The target was the BRO-N domain-containing protein from Campylobacter helveticus.

Target sequence: MNKELIFQREGQEIRIIKDESGEPLFCLRDICDSLKMENPANIKNAILKEFELPILNICSFDTGYGIKEFTMITEPQLYFILMRSDKPKARDFRQWVIN

Starting nanobody (VHH) sequence: QVQLQESGGGLVQSGGSLRLSCAASRNISRFKAIGWYRQAPGNQRELVASIIGKNYIYYVDSVKGRFTISRDIAENTVYLQMNSLNPEDTAVYYCKGIERIRGSIYDYWGKGTQVTVSS

Folding the sequences together gives this model.
């Protein structure tokens, strides 16, 4: 997997990699932090249930304090999260993807 | 920029059916997701049904088997067919769409249409 397309929003970075098909995978924790969603585990479980998946993709990143694993979501899974949110945070996504 | 306009709401007896329409001011094939929220008095809005990408369809558990979301790209319209309605379905129904333009993500909301289900 290609790593390290990083987008910055309000001092937060969103880690993005590409899978073998070239499709983006988004770090769920970074998305949740950016949207101020407090419980990534609940969001992860909603995705697993809805998409009928046993697990989500995992990618390792060097945090500067060691290599840690992070849950990664697909672009359709991102849009599922965004469709569930009625908060105005989706308007702020413009800054996230300006490149 | 994009306008969404709902129609088809109204008063219906329990057990009845309604079909909601959401007309878009431009080509709905460009939406990455489009669907329906509802909000009953005193409650938060909830996502009811959505088309995500080409073919993925979400329904909230309380409407599975009763509601069907569909779209007609030629008419630029998304529909919500609501069958076997009960009073708990009473709400304002909102159309919501998500568009991605040059890496930016935009959401659009309609103004809503009232659905009232009498017992």
């Amino acid at each position: 997997m290609n790593k390290e397309l990083i987008f910055q929003r309000e001092g937060q970075e969103i880690r993005i990699i590409k899978d073998e098909s070239g499709e983006p995978l988004f770090c769920l924790r970074d998305i949740c932090d950016s949207l101020k969603m407090e419980n990534p585990a609940n969001i992860k479980n909603a995705i697993l249930k809805e998409f009928e998946l046993p697990i989500l993709n995992i990618c390792s990143f060097d945090t500067g304090y060691g290599i840690k694993e992070f849950t990664m979501i697909t672009e359709p899974q991102l849009y599922f999260i965004l469709m569930r949110s009625d908060k105005p945070k989706a308007r702020d996504f413009r800054q996230w993807v300006i490149n | 920029q994009v306008q969404l306009q709902e129609s088809g709401g109204g008063l219906v007896q329990s057990g009845g059916s309604l079909r909601l329409s959401c007309a878009a001011s431009r080509n709905i094939s460009r939406f990455k997701a489009i669907g329906w929220y509802r909000q009953a008095p005193g409650n938060q809005r909830e996502l009811v049904a959505s088309i995500i990408g080409k073919n993925y369809i979400y329904y909230v558990d309380s409407v599975k088997g009763r509601f069907t979301i569909s779209r007609d790209i030629a008419e630029n319209t998304v529909y919500l067919q609501m069958n076997s309605l009960n009073p708990e379905d009473t709400a304002v129904y909102y159309c919501k769409g998500i568009e991605r333009i040059r890496g930016s993500i935009y959401d659009y909301w309609g103004k809503g249409t009232q659905v009232t289900v009498s017992s």

None of these binders was made or tested, so every structure and binding effect described here is a prediction.

## Variant 1: Y106A

Binder Y106, in CDR3, rested against target R94 before it was cut back to alanine. With Y106A, predicted binding held steady. The variant could not be placed reliably on the target, so its contacts were unknown and the result only hinted that the ring was dispensable. The starting design remained the incumbent.

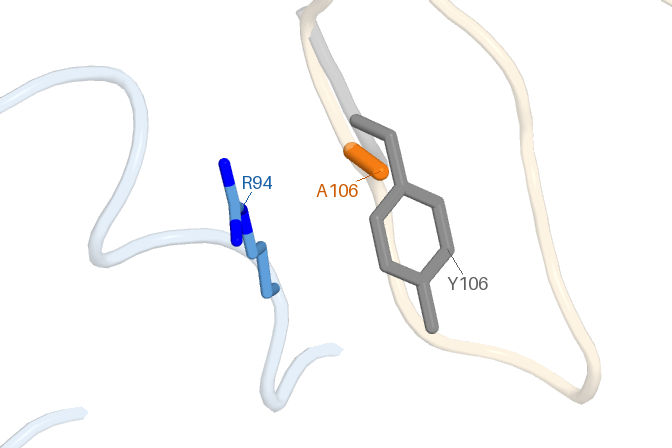
Y106A beside target R94, with the old side chain in gray, the new one in orange and the target in blue. In every panel, a dashed line is a polar contact in that particular model; some don't hold up in repeat predictions, and the text doesn't count them.

## Variant 2: G53V

Binder G53, in CDR2, had no consistent contact with the target. In the model, G53V appeared to improve binding greatly. The valine settled against target E75 and P76, binder K32 gained a salt bridge to target E75, and binder K54 bridged to target E23 while touching P76. The branched side chain probably filled empty space and steadied a flexible loop. This variant became the incumbent.

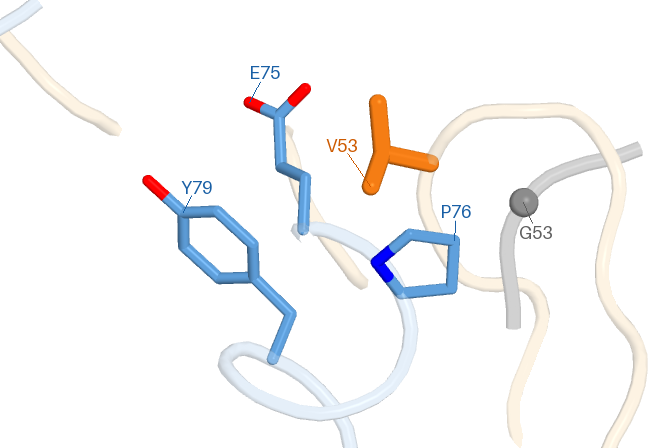
G53V with target E75, P76 and Y79.

## Variant 3: V53L

Leucine replaced binder V53, which lay against target E75 and P76. The V53L variant, set against the incumbent, was predicted to be an equivalent binder. Leucine kept both contacts and reached target Y79, but binder K32 and K54 lost their salt bridges, and K54 left target P76. The added packing may have offset those losses. Valine was kept.

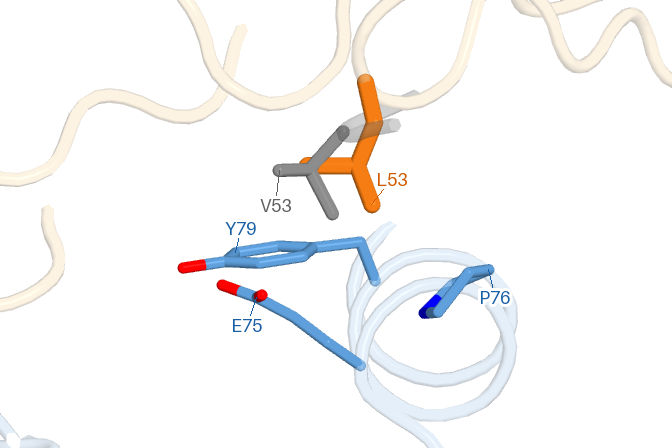
V53L with target E75, P76 and Y79.

## Variant 4: I105L

In the incumbent, binder I105 of CDR3 touched the rings of target Y79 and F93. With I105L, modelled binding stayed about level. Leucine retained both partners, added target L82 and R91, and formed a backbone hydrogen bond with R91. These extra contacts brought no clear benefit, suggesting that either aliphatic side chain served this hydrophobic patch. The swap was not adopted.

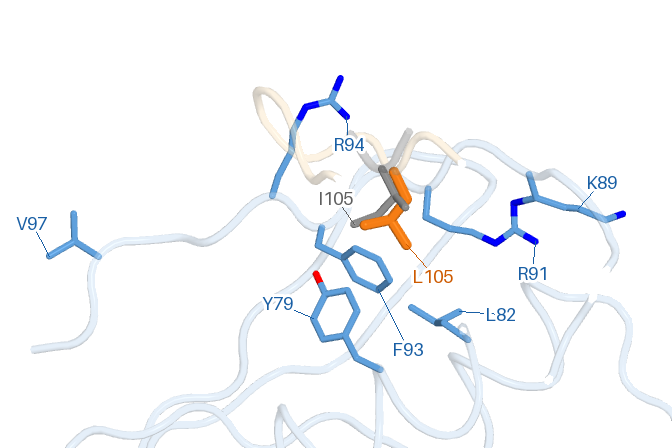
I105L among target residues including Y79, L82, R91 and F93.

## Variant 5: Y58W

Binder Y58, in CDR2, lay against target E50 and F80. Y58W appeared to impair predicted binding severely. Tryptophan kept both contacts and hydrogen-bonded to target E50, but binder Y56 lost its packing and side-chain hydrogen bond with that glutamate. Binder D61 also came near target E50, bringing like charges together. The larger ring probably disturbed a favorable arrangement around it, and tyrosine stayed.

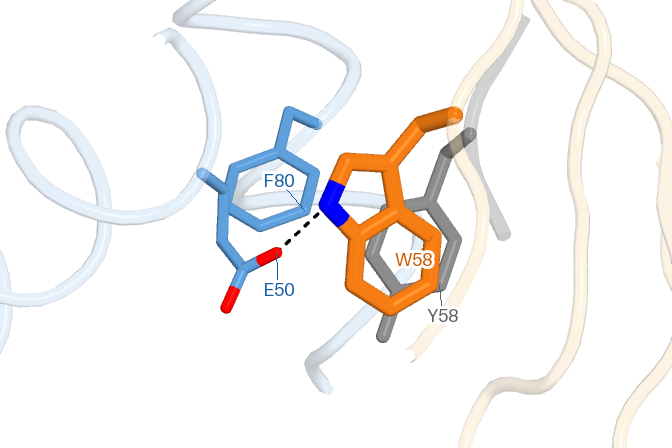
Y58W with target E50 and F80.

## Variant 6: K54P

Binder K54, in CDR2, formed a salt bridge with target E23 and leaned on P76. Set against the incumbent, the K54P variant was computed to be a much weaker binder. Proline lost the bridge and only grazed target P76. Binder K32 lost its bridge to target E75, binder V53 left the same residue, and binder I105 left target Y79. Since V53L had shed both bridges at no net cost, proline's constraint on the loop backbone was a likely contributor. Lysine was retained.

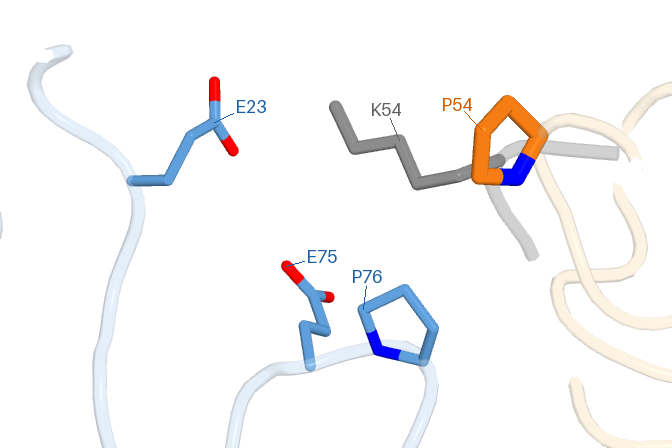
K54P with target E23, E75 and P76.

## Variant 7: I34W

Binder I34, in CDR1, made only glancing contact with target M83. With I34W, predicted binding weakened. Tryptophan engaged M83 no better, and the binder shifted on the target. Binder R100 gained a salt bridge to target E75, and binder G103 a backbone hydrogen bond to target I98. However, binder K32 and V53 lost their interactions with target E75, and binder Y37 lost its hydrogen bond to the target R84 backbone. Position 34 usually points into a nanobody's core, so the bulk may have displaced the binding loops. The incumbent stood.

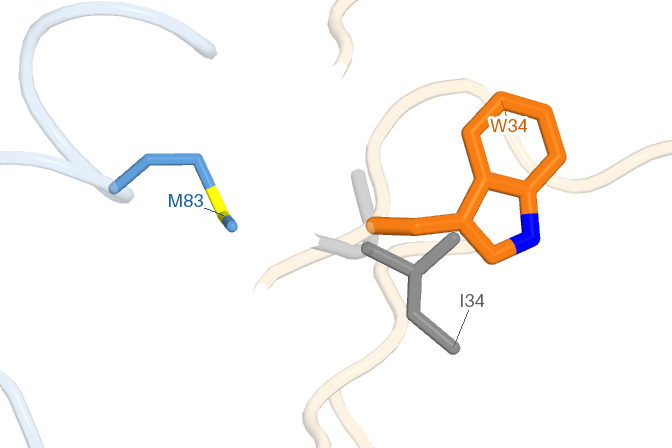
I34W beside target M83.

## Variant 8: I34V/Y56L/Y106I

Binder Y56, in CDR2, hydrogen-bonded to the backbone and side chain of target E50 and lay against E50 and F51. Binder I34 merely brushed target M83, and binder Y106 now had no stable partner. I34V/Y56L/Y106I appeared to impair modelled binding sharply.

L56 kept only target F51, while V34 and I106 gained nothing. Binder R100 bridged to target E75, but binder K32, Y37 and V53 suffered the same losses as with I34W. Losing the hold on target E50 was a plausible cause, although no variant isolated Y56L and a disturbed core could also have mattered. None of the swaps was kept.

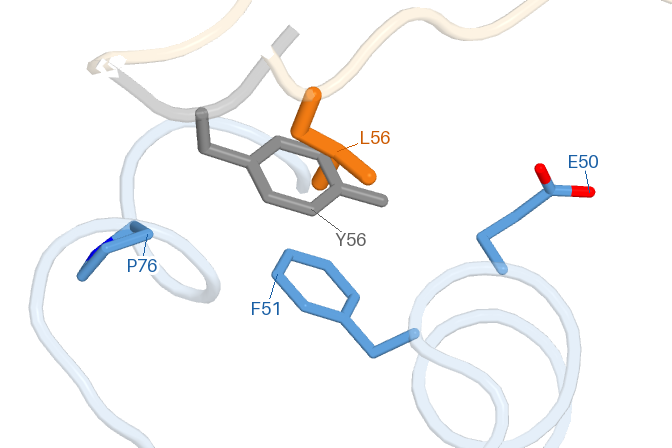
Y56L with target E50, F51 and P76.

## Variant 9: R100I/S104G/D107N

These three binder CDR3 residues made only faint contacts: R100 with target Y79, V97 and I98, S104 with target R94, and D107 with target K89 and A90. Compared with the incumbent, the R100I/S104G/D107N variant was predicted to be a weaker binder.

I100 met target Y79, G104 formed a backbone hydrogen bond with target F93, and N107 touched target P88. Meanwhile, binder I98 and I105 both came off target Y79, and binder K32 lost its salt bridge. The new isoleucine may have displaced its neighbors from that ring, but the effects of the three swaps could not be separated. All were dropped.

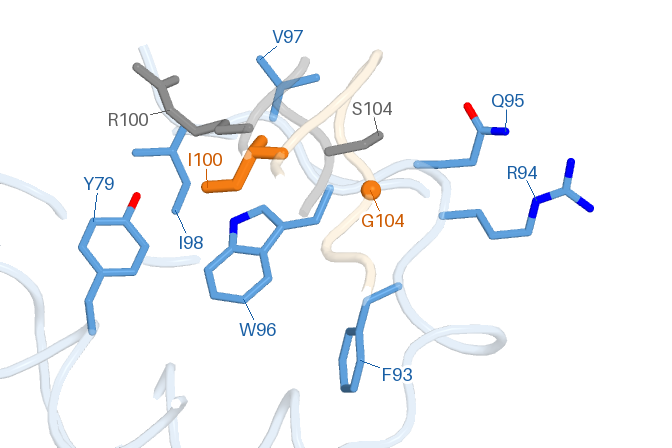
R100I and S104G with target residues including Y79, F93, R94 and V97.

## Variant 10: Y106G

Glycine removed the side chain of binder Y106, which had no lasting target contact in the incumbent. With Y106G, computed binding was essentially unchanged. G106 skimmed target R94, and binder I105 lost its contact with target Y79. As with alanine, the result suggested that the ring contributed little at this stage. The incumbent was retained.

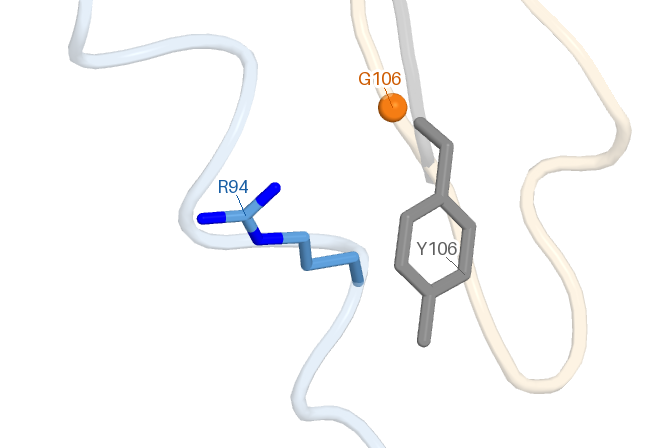
Y106G beside target R94.

## Variant 11: A33K/Y58W/G103R

Binder A33, in CDR1, sat against target M83, and binder Y58 against target E50 and F80. Binder G103, in CDR3, lightly touched target R94, W96 and V97. A33K/Y58W/G103R appeared to impair predicted binding heavily.

No dependable pose emerged, so contacts could not explain the result. Y58W had been very damaging alone and might have sufficed. A long, charged lysine also seemed a poor match for target M83, but neither A33K nor G103R was tried separately. The variant was set aside.

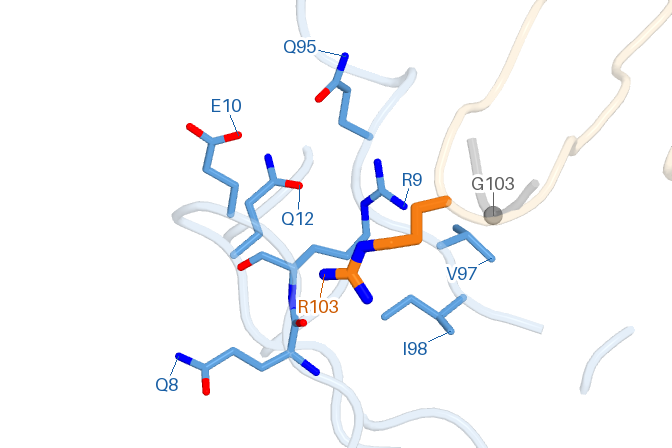
G103R, with the variant overlaid on the earlier design's pose, near target residues including R9, E10, Q95 and V97.

## Variant 12: K32R

Binder K32, in CDR1, bridged to target E75 and lay along Y79. The K32R variant was expected to bind about as well as the incumbent. Arginine preserved both interactions, while binder Y37 gained contact with target R84 and binder S50 with target M83. Either long, positively charged side chain seemed to suit the site. Lysine stayed.

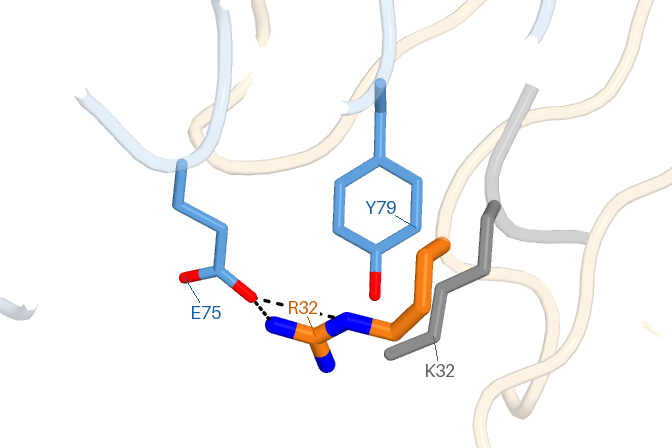
K32R with target E75 and Y79.

## Variant 13: Y58F

This swap removed only the hydroxyl from binder Y58, whose ring met target E50 and F80. With Y58F, predicted binding held steady. Phenylalanine made the same contacts, implying that the hydroxyl added little to what the ring supplied. The incumbent was unchanged.

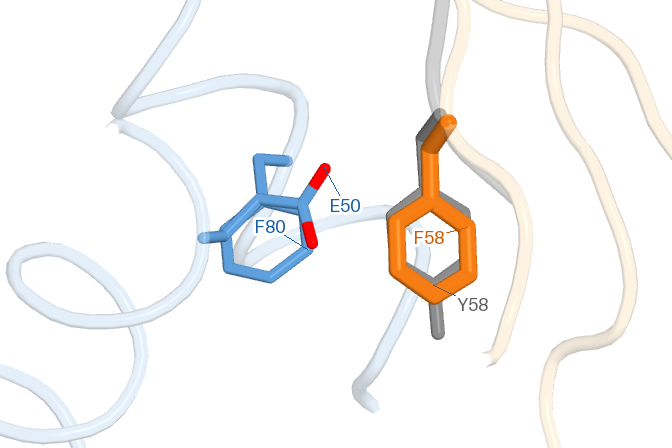
Y58F with target E50 and F80.

## Variant 14: K32W

Tryptophan replaced binder K32, the partner of target E75 and Y79. In the model, K32W appeared to impair binding greatly. The pose was too uncertain for new contacts to be assigned. Given that arginine was tolerated, the lost positive charge, the rigid bulk or both were probably responsible. The swap was discarded.

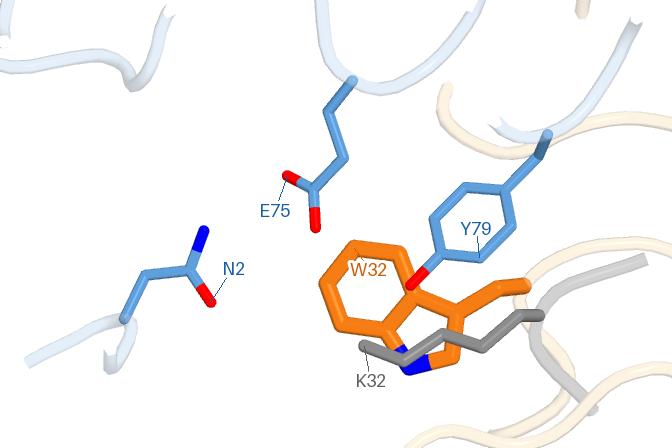
K32W with target N2, E75 and Y79.

## Variant 15: K96T/G103H/S104T

In binder CDR3, K96 hydrogen-bonded to the backbone of target L82, M83 and S85 and rested on M83. Binder G103 grazed target R94, W96 and V97, and binder S104 grazed R94. Set against the incumbent, the K96T/G103H/S104T variant was predicted to be a stronger binder.

H103 formed backbone hydrogen bonds with target F93 and R94 and lay against R94 and Q95. T104 touched and hydrogen-bonded to target D92. T96 gave up the lysine's hydrogen bonds and scarcely reached target M83, and binder I52 lost target Y79. Closer pairing of CDR3 with target D92 to Q95 probably outweighed these losses, although no single swap could be credited. All three entered the incumbent alongside G53V.

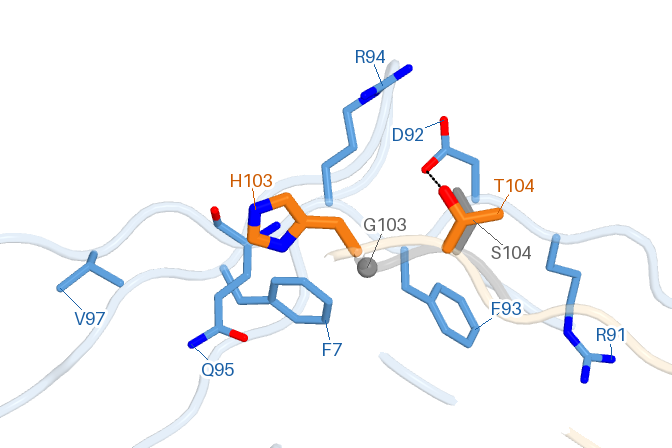
G103H and S104T with target residues including D92, F93, R94 and Q95.

## Variant 16: Y58M

In the new incumbent, binder Y58 still contacted target E50 and F80. With Y58M, modelled binding weakened sharply. Methionine retained F80 but lost E50. Together with the tryptophan and phenylalanine results, this suggested that the site needed a flat ring wide enough to span both partners without disturbing its neighbors. Tyrosine was kept.

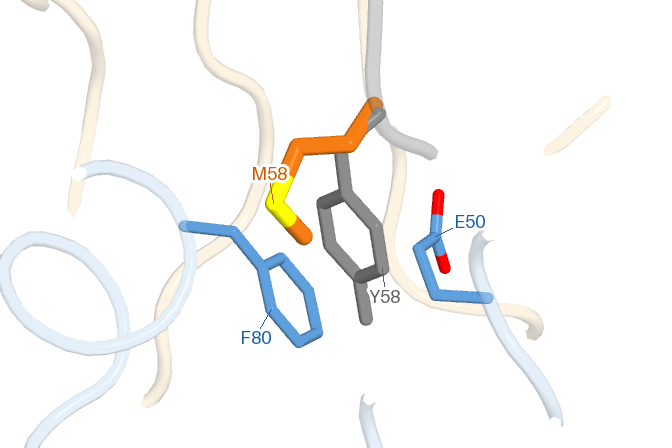
Y58M with target E50 and F80.

## Variant 17: R100Y

Binder R100, in CDR3, now made only marginal contact with target F26, Y79 and Q95. R100Y appeared to improve predicted binding. Tyrosine lay against target F93 and Q95 and hydrogen-bonded to the F93 backbone, while binder I52 regained target Y79. A ring with a polar tip probably fitted this stretch better than the mobile arginine. Unlike the isoleucine in variant 9, it came with no loss of neighboring contacts to target Y79. The swap was carried forward.

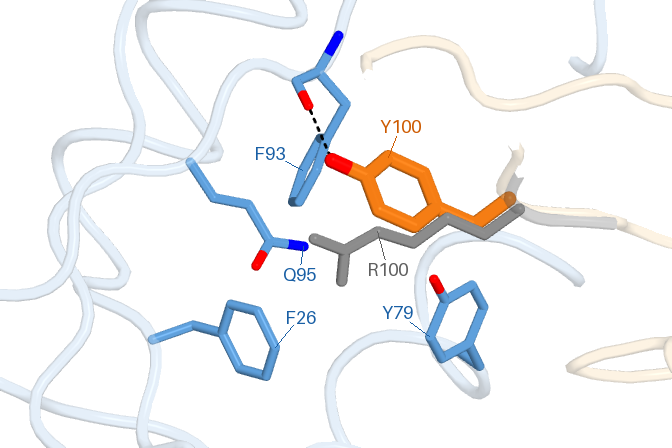
R100Y with target F26, Y79, F93 and Q95.

## What the predictions favored

The best design was G53V/K96T/R100Y/G103H/S104T, predicted to bind far better than the start, with a confidently modelled interface.

Final sequence: QVQLQESGGGLVQSGGSLRLSCAASRNISRFKAIGWYRQAPGNQRELVASIIVKNYIYYVDSVKGRFTISRDIAENTVYLQMNSLNPEDTAVYYCTGIEYIRHTIYDYWGKGTQVTVSS

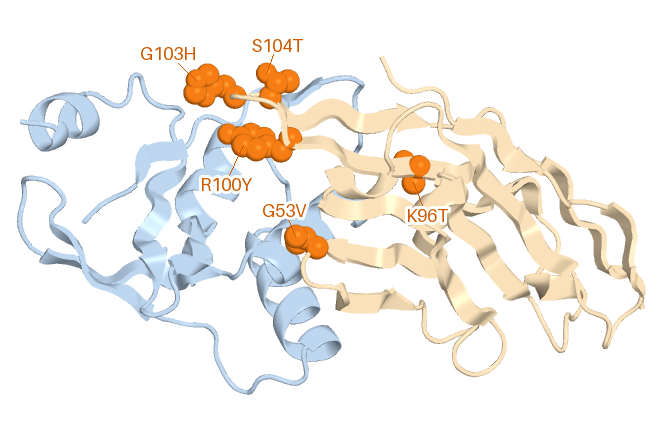
The whole final complex, with the target in pale blue, the binder in pale orange and the side chains that differ from the start as orange spheres.

The modelled interface centered on the target's helical patch of Y79, F80, L82 and M83, covered by the nonpolar binder residues A33, L47, I52 and I98. Binder Y37 added hydrogen bonds to the backbone of target M83 and R84. None of these binder positions was swapped alone, so their importance was inferred from contacts.

Around target E75 and P76, the predictions favored lysine or arginine at binder position 32, valine or leucine at 53, and lysine over proline at 54. Filling position 53 gave the largest predicted gain. Beside target E50, they favored tyrosine or phenylalanine at binder position 58 and, less certainly, a hydrogen-bonding tyrosine at 56.

They also favored a CDR3 lying along target K87 to Q95, with tyrosine at binder position 100, isoleucine or leucine at 105, and T96, H103 and T104 as a set. In the final model, binder H103, I105 and D107 paired with the target backbone, and D107 formed salt bridges with target K87 and R91. Binder T96 and W109 also engaged target K87, while binder T104 and Y106 touched target A90. Position 106 had tolerated truncation in earlier designs.

The predictions argued against tryptophan at binder positions 32, 34 and 58, proline at 54, and methionine at 58. They also showed why a new contact had to be weighed against its cost to neighboring residues, particularly those holding target E50, E75 and Y79.